User: How can a small helical protein grip a sheet where exposed aromatic and aliphatic side chains lie among charged ones? The target is YwqK, the antitoxin of the YwqJK toxin-antitoxin module from Runella.

Target: MLIFVGLLGCQPAQISIPDKVIEVAKNDSAFRFQNGLLLYKNEPFSGYILVRFPSQKIHSKEGYWQGRAEGIHRKWYENGQLAEQRTYHSNHKNGLHKGWWPNGIPKFDYRFSEDVATGTHHEWFENGQMYSLSTYNNEGQPEGKQQMWYVDGQIKANYVIQNGRRFGLLGAKGCMGENERETTSIKI

Starting minibinder: SDFELFFRFMERMLRHSDDDDAERLGRALEDFMFDHVFGDDDDLDRALLRFLRARARLRANDDDDDDRRAFRKALRSLAQALLAALQSQ

Predicted starting complex, target first:
């Protein structure tokens, strides 16, 4: 077991952000950017930057490794509810980026690879109903299924993008509108 | 025309909007487009594609002035292409 764990340790070095936490509000003169790096007292910063609301509740906590945004970055509403959680690697948005409404309902769910949108993105109304579904290829271009809904769950848009062209029906007012739903909902 | 009034309203709101309001305006424009355009239009489809890409970039980096400007430009271009499409049908 220990030997196997030791062999795993020969993989590329893992980034481990130190527990150093600096509150920005009265320390801004010690921070500066140079060549895309965050410096603290003229050295590339590793640690966490904390910002508070005037109420002293936490507004944000953001990690850095050798001057670059790294790891999980969080923002909160003043009521204490998590508002955003974003993932960084070496200054780039990389992985899941999520947001919530002040009542804790999901607001968005995005995915990025090196600042480029990829995969399937979701958005919700504050009542929890899905608002949009968008898909992207690995170059960050819209590709595949695209859907939007009204707040009551009726379809608003339902189309496909393929090779830079849009295919599919326009909205629910066309061929896929109220008549289709009325037929489906009749149960006598 | 009602479409020209809609375009002028969009431009005024965009000029005085923050980024959240500008994104909401983009959603309103998409909704209007899907409610009113019934035929194929290559210029409108290209404008929609650029708008969707610009919106994804804005969501990726809300502190980038270039992405903010590109989104607002793409939104204006979509509105212009939409107006032209509606006037041709």

Advisor: It has to cover the greasy patches while leaving nearby charges a partner or access to water. All structures and binding changes here are computed from modelled interfaces, not measured. Each step mutates the baseline, the best design so far.

User: What does D31L+L52I do? Binder Asp31, on helix 2, pairs with target Lys156, and Leu52, on helix 3, rests against target Pro142.

Advisor: Predicted affinity is far lower, and no reliable complex emerges. Losing the salt bridge or adding a β-branched side chain could each be responsible.

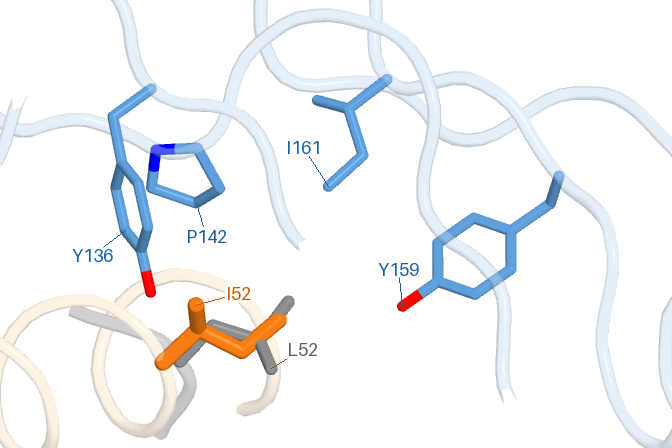
L52I near target Pro142 and Tyr159, with the old side chain gray, the new one orange and target residues blue. The close-ups each come from a single predicted structure, whose polar contacts are dashed; the discussion ignores those that don't recur across predictions.

User: And E23H+L52V+R59K? Besides changing Leu52, it replaces binder Glu23, which has no lasting contact, and Arg59, which meets target Tyr110 and Glu123.

Advisor: It is far inferior by the score, and the binder's placement is uncertain. Valine and lysine are shorter than what they replace and may miss their partners.

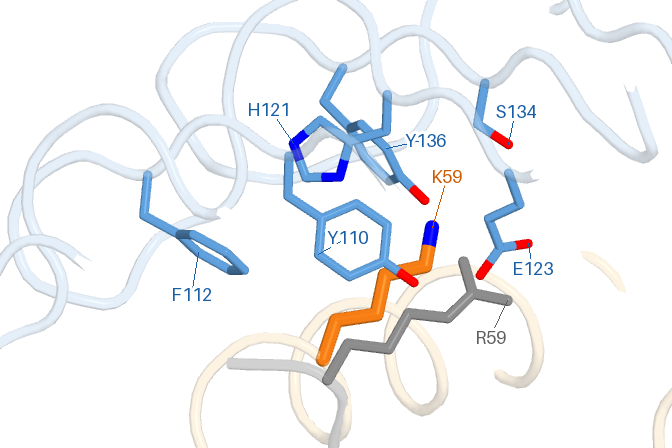
R59K beside target Tyr110, Phe112 and Glu123.

User: What about L52M+A56W, where the binder touches target Pro142 and Tyr136, respectively?

Advisor: Predicted affinity is much lower. There is no trustworthy structure to inspect, but tryptophan may be too large for the alanine's space.

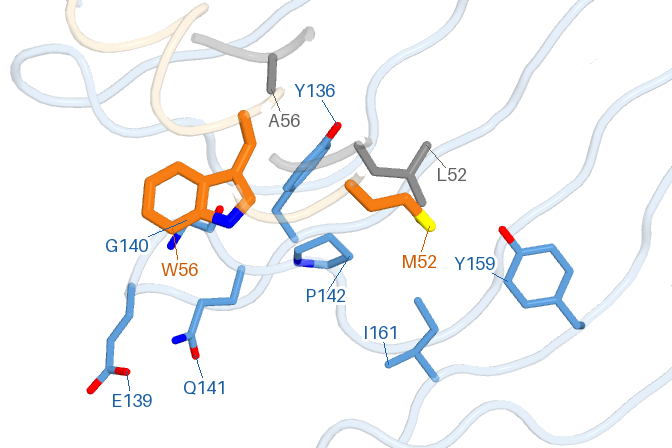
L52M+A56W near target Tyr136, Gly140 and Pro142.

User: How does F34M+F38Y+L49W fare? Binder Phe34 covers target Ala157, Tyr159 and Leu170, loop residue Phe38 grazes that leucine, and Leu49 meets target Ile161 and Gly164.

Advisor: It is inferior by the score. Met34 loses target Leu170, and Tyr38 holds no contact. Trp49 hydrogen-bonds to the backbone of target Pro142 but leaves Ile161, so lost hydrophobic packing may outweigh the gain.

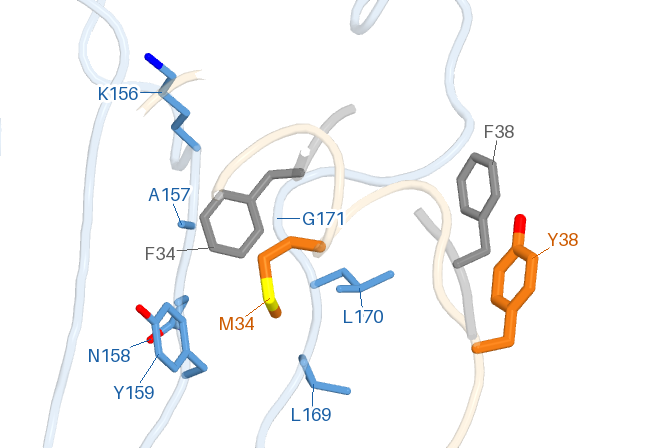
F34M+F38Y near target Ala157, Tyr159 and Leu170.

User: F34L+F38Y+A56V changes both phenylalanines again, plus the alanine against target Tyr136. What follows?

Advisor: Predicted affinity is lower. Leu34 keeps only target Leu170, Val56 adds target Gly140, and the binder shifts, gaining some contacts and losing others. A smaller residue at 34 probably fills its patch less well, though no mutation is isolated.

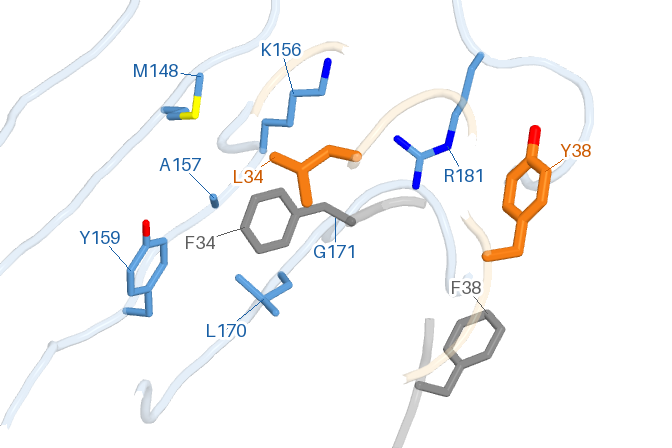
F34L+F38Y beside target Met148, Tyr159 and Leu170.

User: What of E30Y+L52Y? Binder Glu30 lies against target Met148, and Leu52 against target Pro142.

Advisor: The pair is far inferior by the score, with no dependable docking. The two rings may crowd the interface.

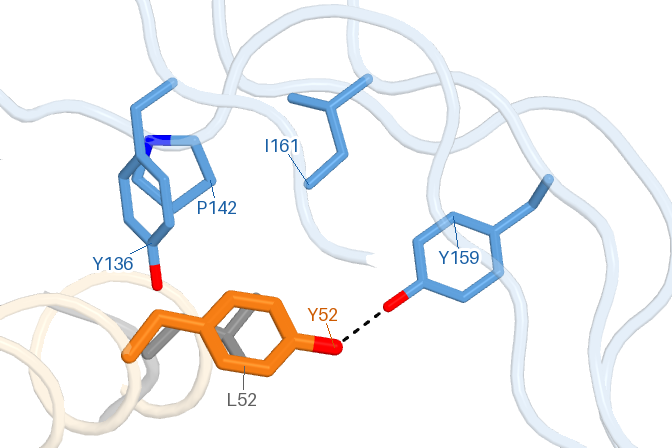
L52Y among target Tyr136, Pro142, Tyr159 and Ile161.

User: And D31Y+D45Y+A60M? The binder aspartates pair with target Lys156 and Arg166, while Ala60 contacts target Lys93 and Phe112.

Advisor: Predicted affinity is far lower, and the binding geometry is unresolved. Removing two salt bridges while adding bulk is a plausible cause.

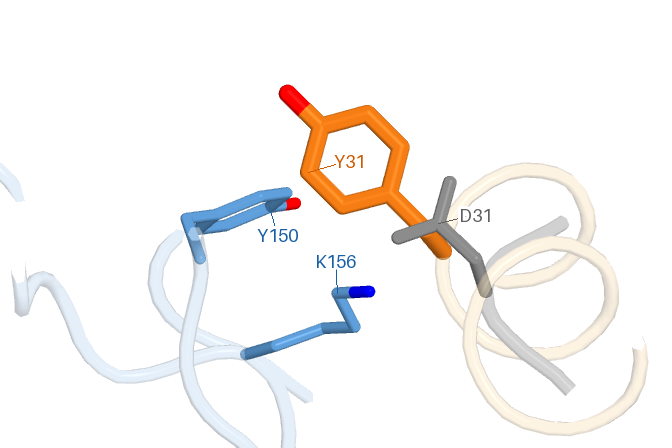
D31Y, overlaid on the baseline pose, near target Tyr150 and Lys156.

User: What does D2E+R53T do? Binder Asp2, on helix 1, has no stable partner, and Arg53 lies along target Gln141 and Pro142.

Advisor: It is superior by the score and becomes the baseline. Glu2 stays unengaged, and Thr53 only brushes the target loop from Gly140 to Pro142. The contacts don't explain the gain.

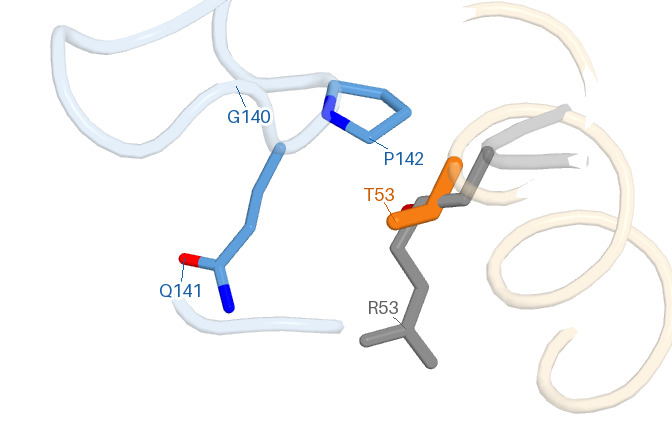
R53T beside target Gly140, Gln141 and Pro142.

User: How about E30K+D35A? Binder Glu30 touches target Met148, and Asp35 hydrogen-bonds to target Tyr150.

Advisor: Predicted affinity is much lower, with no credible pose. Alanine cannot keep that hydrogen bond, and both mutations make helix 2 more positive, which may be unwelcome near target Lys156.

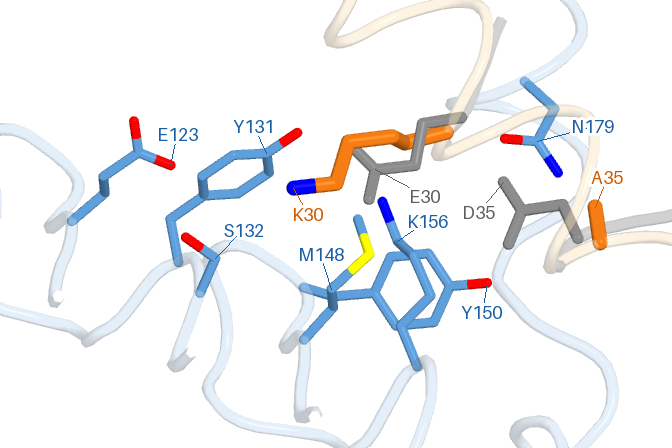
E30K+D35A near target Met148, Tyr150 and Lys156.

User: And F9Y+F38E+L49I? Binder Phe9 has no regular target contact, Phe38 now leans on target Lys173, and Leu49 covers target Ile161 and Gly164.

Advisor: Predicted affinity is higher, so all three join the baseline. Ile49 keeps both partners and adds target Arg165, while Tyr9 and Glu38 make no lasting contact. Isoleucine may fit better, but the credit cannot be separated.

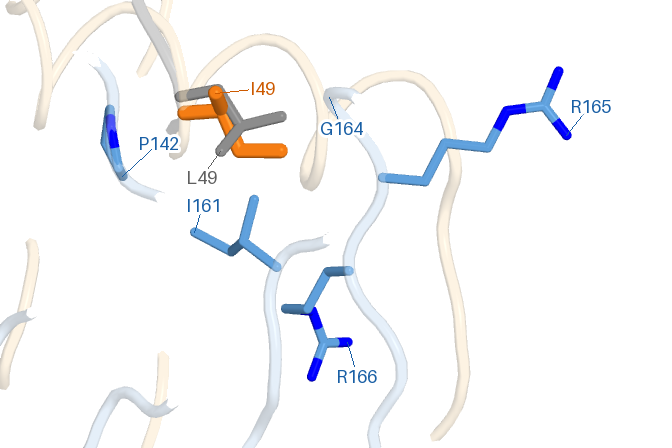
L49I beside target Ile161, Gly164 and Arg165.

User: What happens with D31N+L52Q+R59L? Binder Asp31 now engages target Tyr131 and Lys156, Leu52 touches target Pro142, and Arg59 meets target Lys93, Tyr110 and Glu123.

Advisor: This design is superior by the score and is carried forward. Asn31 hydrogen-bonds to target Tyr131 and Lys156, and Gln52 to target Tyr159, which binder Leu48 stops touching. Leu59 keeps the Lys93 and Tyr110 contacts, while binder Arg55 takes over the salt bridge to Glu123. The amides may suit these tyrosines because they can both donate and accept hydrogen bonds.

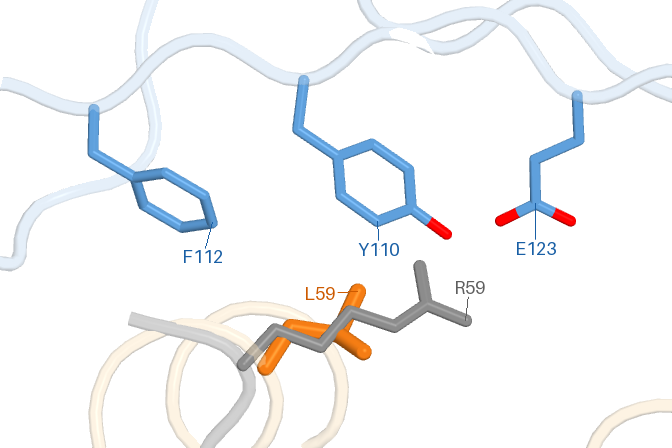
R59L near target Tyr110, Phe112 and Glu123.

User: What about F6L+I49V+Q52D? Binder Phe6 touches target Ile186, Ile49 covers the patch around target Ile161, and Gln52 bonds to target Tyr159.

Advisor: Predicted affinity is far lower, and the model settles on no clear arrangement. All three side chains shrink and may lose their reach, and aspartate could be costly to bury.

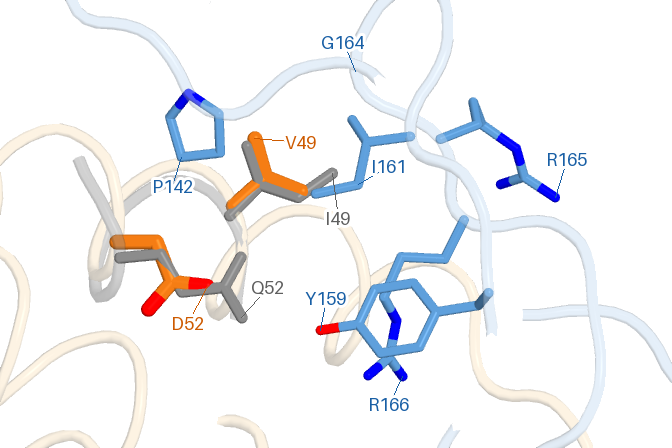
I49V+Q52D near target Pro142, Tyr159 and Ile161.

User: And R24E+R27H+L78F? Binder Arg27 forms a salt bridge with target Glu123 and a hydrogen bond with target Ser132. The other two have no steady partners.

Advisor: It is inferior by the score. His27 engages target Tyr131 instead, and binder Arg55 also loses Glu123, while Glu24 and Phe78 stay unengaged. Stripping that target acid of both arginines is the likely cost.

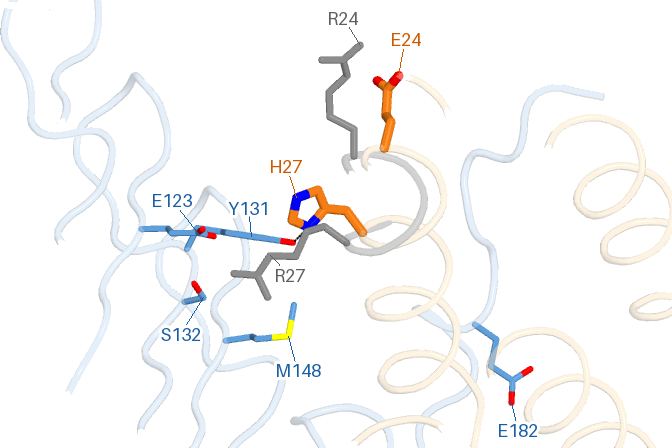
R24E+R27H near target Glu123, Tyr131 and Ser132.

User: How does A28H+F34N+V37E fare? Binder Ala28 has no consistent contact, Val37 skims target Leu170, and Phe34 now nestles among target Met148, Lys156, Ala157, Tyr159 and Leu170.

Advisor: Predicted affinity is much lower. His28 reaches target Ile186, Glu37 pairs with target Arg166, and Asn34 gains a backbone hydrogen bond but loses target Met148, Tyr159 and Leu170. The new contacts apparently cannot replace the ring's packing.

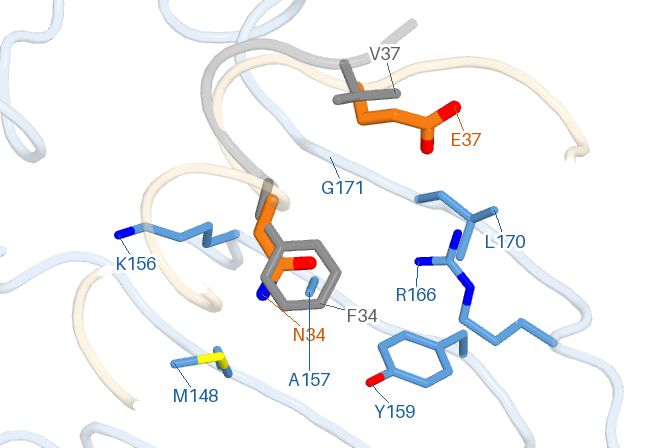
F34N+V37E near target Tyr159, Arg166 and Leu170.

User: What does R27H+N61D do? Binder Arg27 holds target Glu123 and Ser132, and loop residue Asn61 rests against target Asp115.

Advisor: It is far inferior by the score. His27 again turns to target Tyr131, and Asp61 sits close to the negative charge of target Asp115. Repulsion may explain why this loss exceeds the previous one involving R27H, though the accompanying mutations differ.

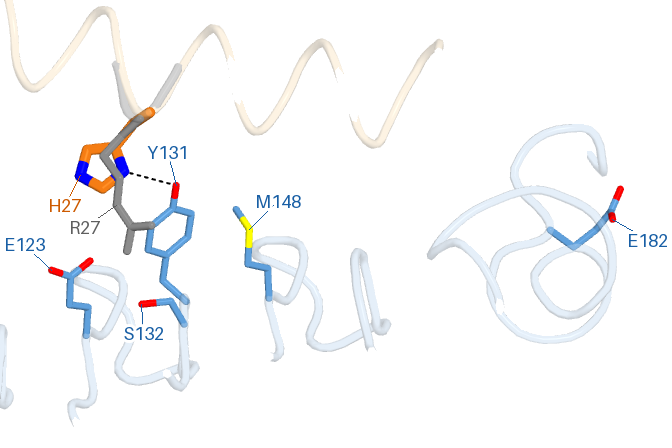
R27H beside target Glu123, Tyr131 and Met148.

User: Which design is best overall, and what does this target want?

Advisor: The best carries D2E+F9Y+D31N+F38E+L49I+L52Q+R53T+R59L, and its predicted affinity is far higher than the starting design's.

Final minibinder: SEFELFFRYMERMLRHSDDDDAERLGRALENFMFDHVEGDDDDLDRALIRFQTARARLLANDDDDDDRRAFRKALRSLAQALLAALQSQ

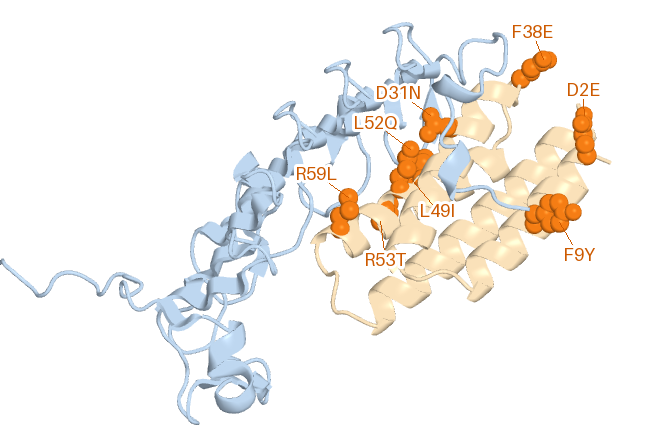
The final complex, with the target pale blue, the binder pale orange and side chains that differ from the start as orange spheres.

The predictions favor hydrophobic anchors on binder helices 2 and 3, bordered by matched polar groups. Because the mutations come in combinations, each preference is an inference. The anchors are Phe34 in the patch around target Tyr159 and Leu170, Ile49 against target Ile161, a small Ala56 against target Tyr136, and Leu59 on target Tyr110.

Around them, the favored binder offers Arg27 and Arg55 to target Glu123, and Asp35 and Asp45 to target Lys156 and Arg166. Its amides, Asn31 and Gln52, hydrogen-bond to target Tyr131 and Tyr159.

The changes to avoid, by these predictions, are replacing the ring at binder position 34, enlarging 56, removing salt bridges without a substitute partner, and placing an acid beside target Asp115. Binder position 52 looks especially selective, since glutamine is the only replacement tried there that appears in a design superior by the score.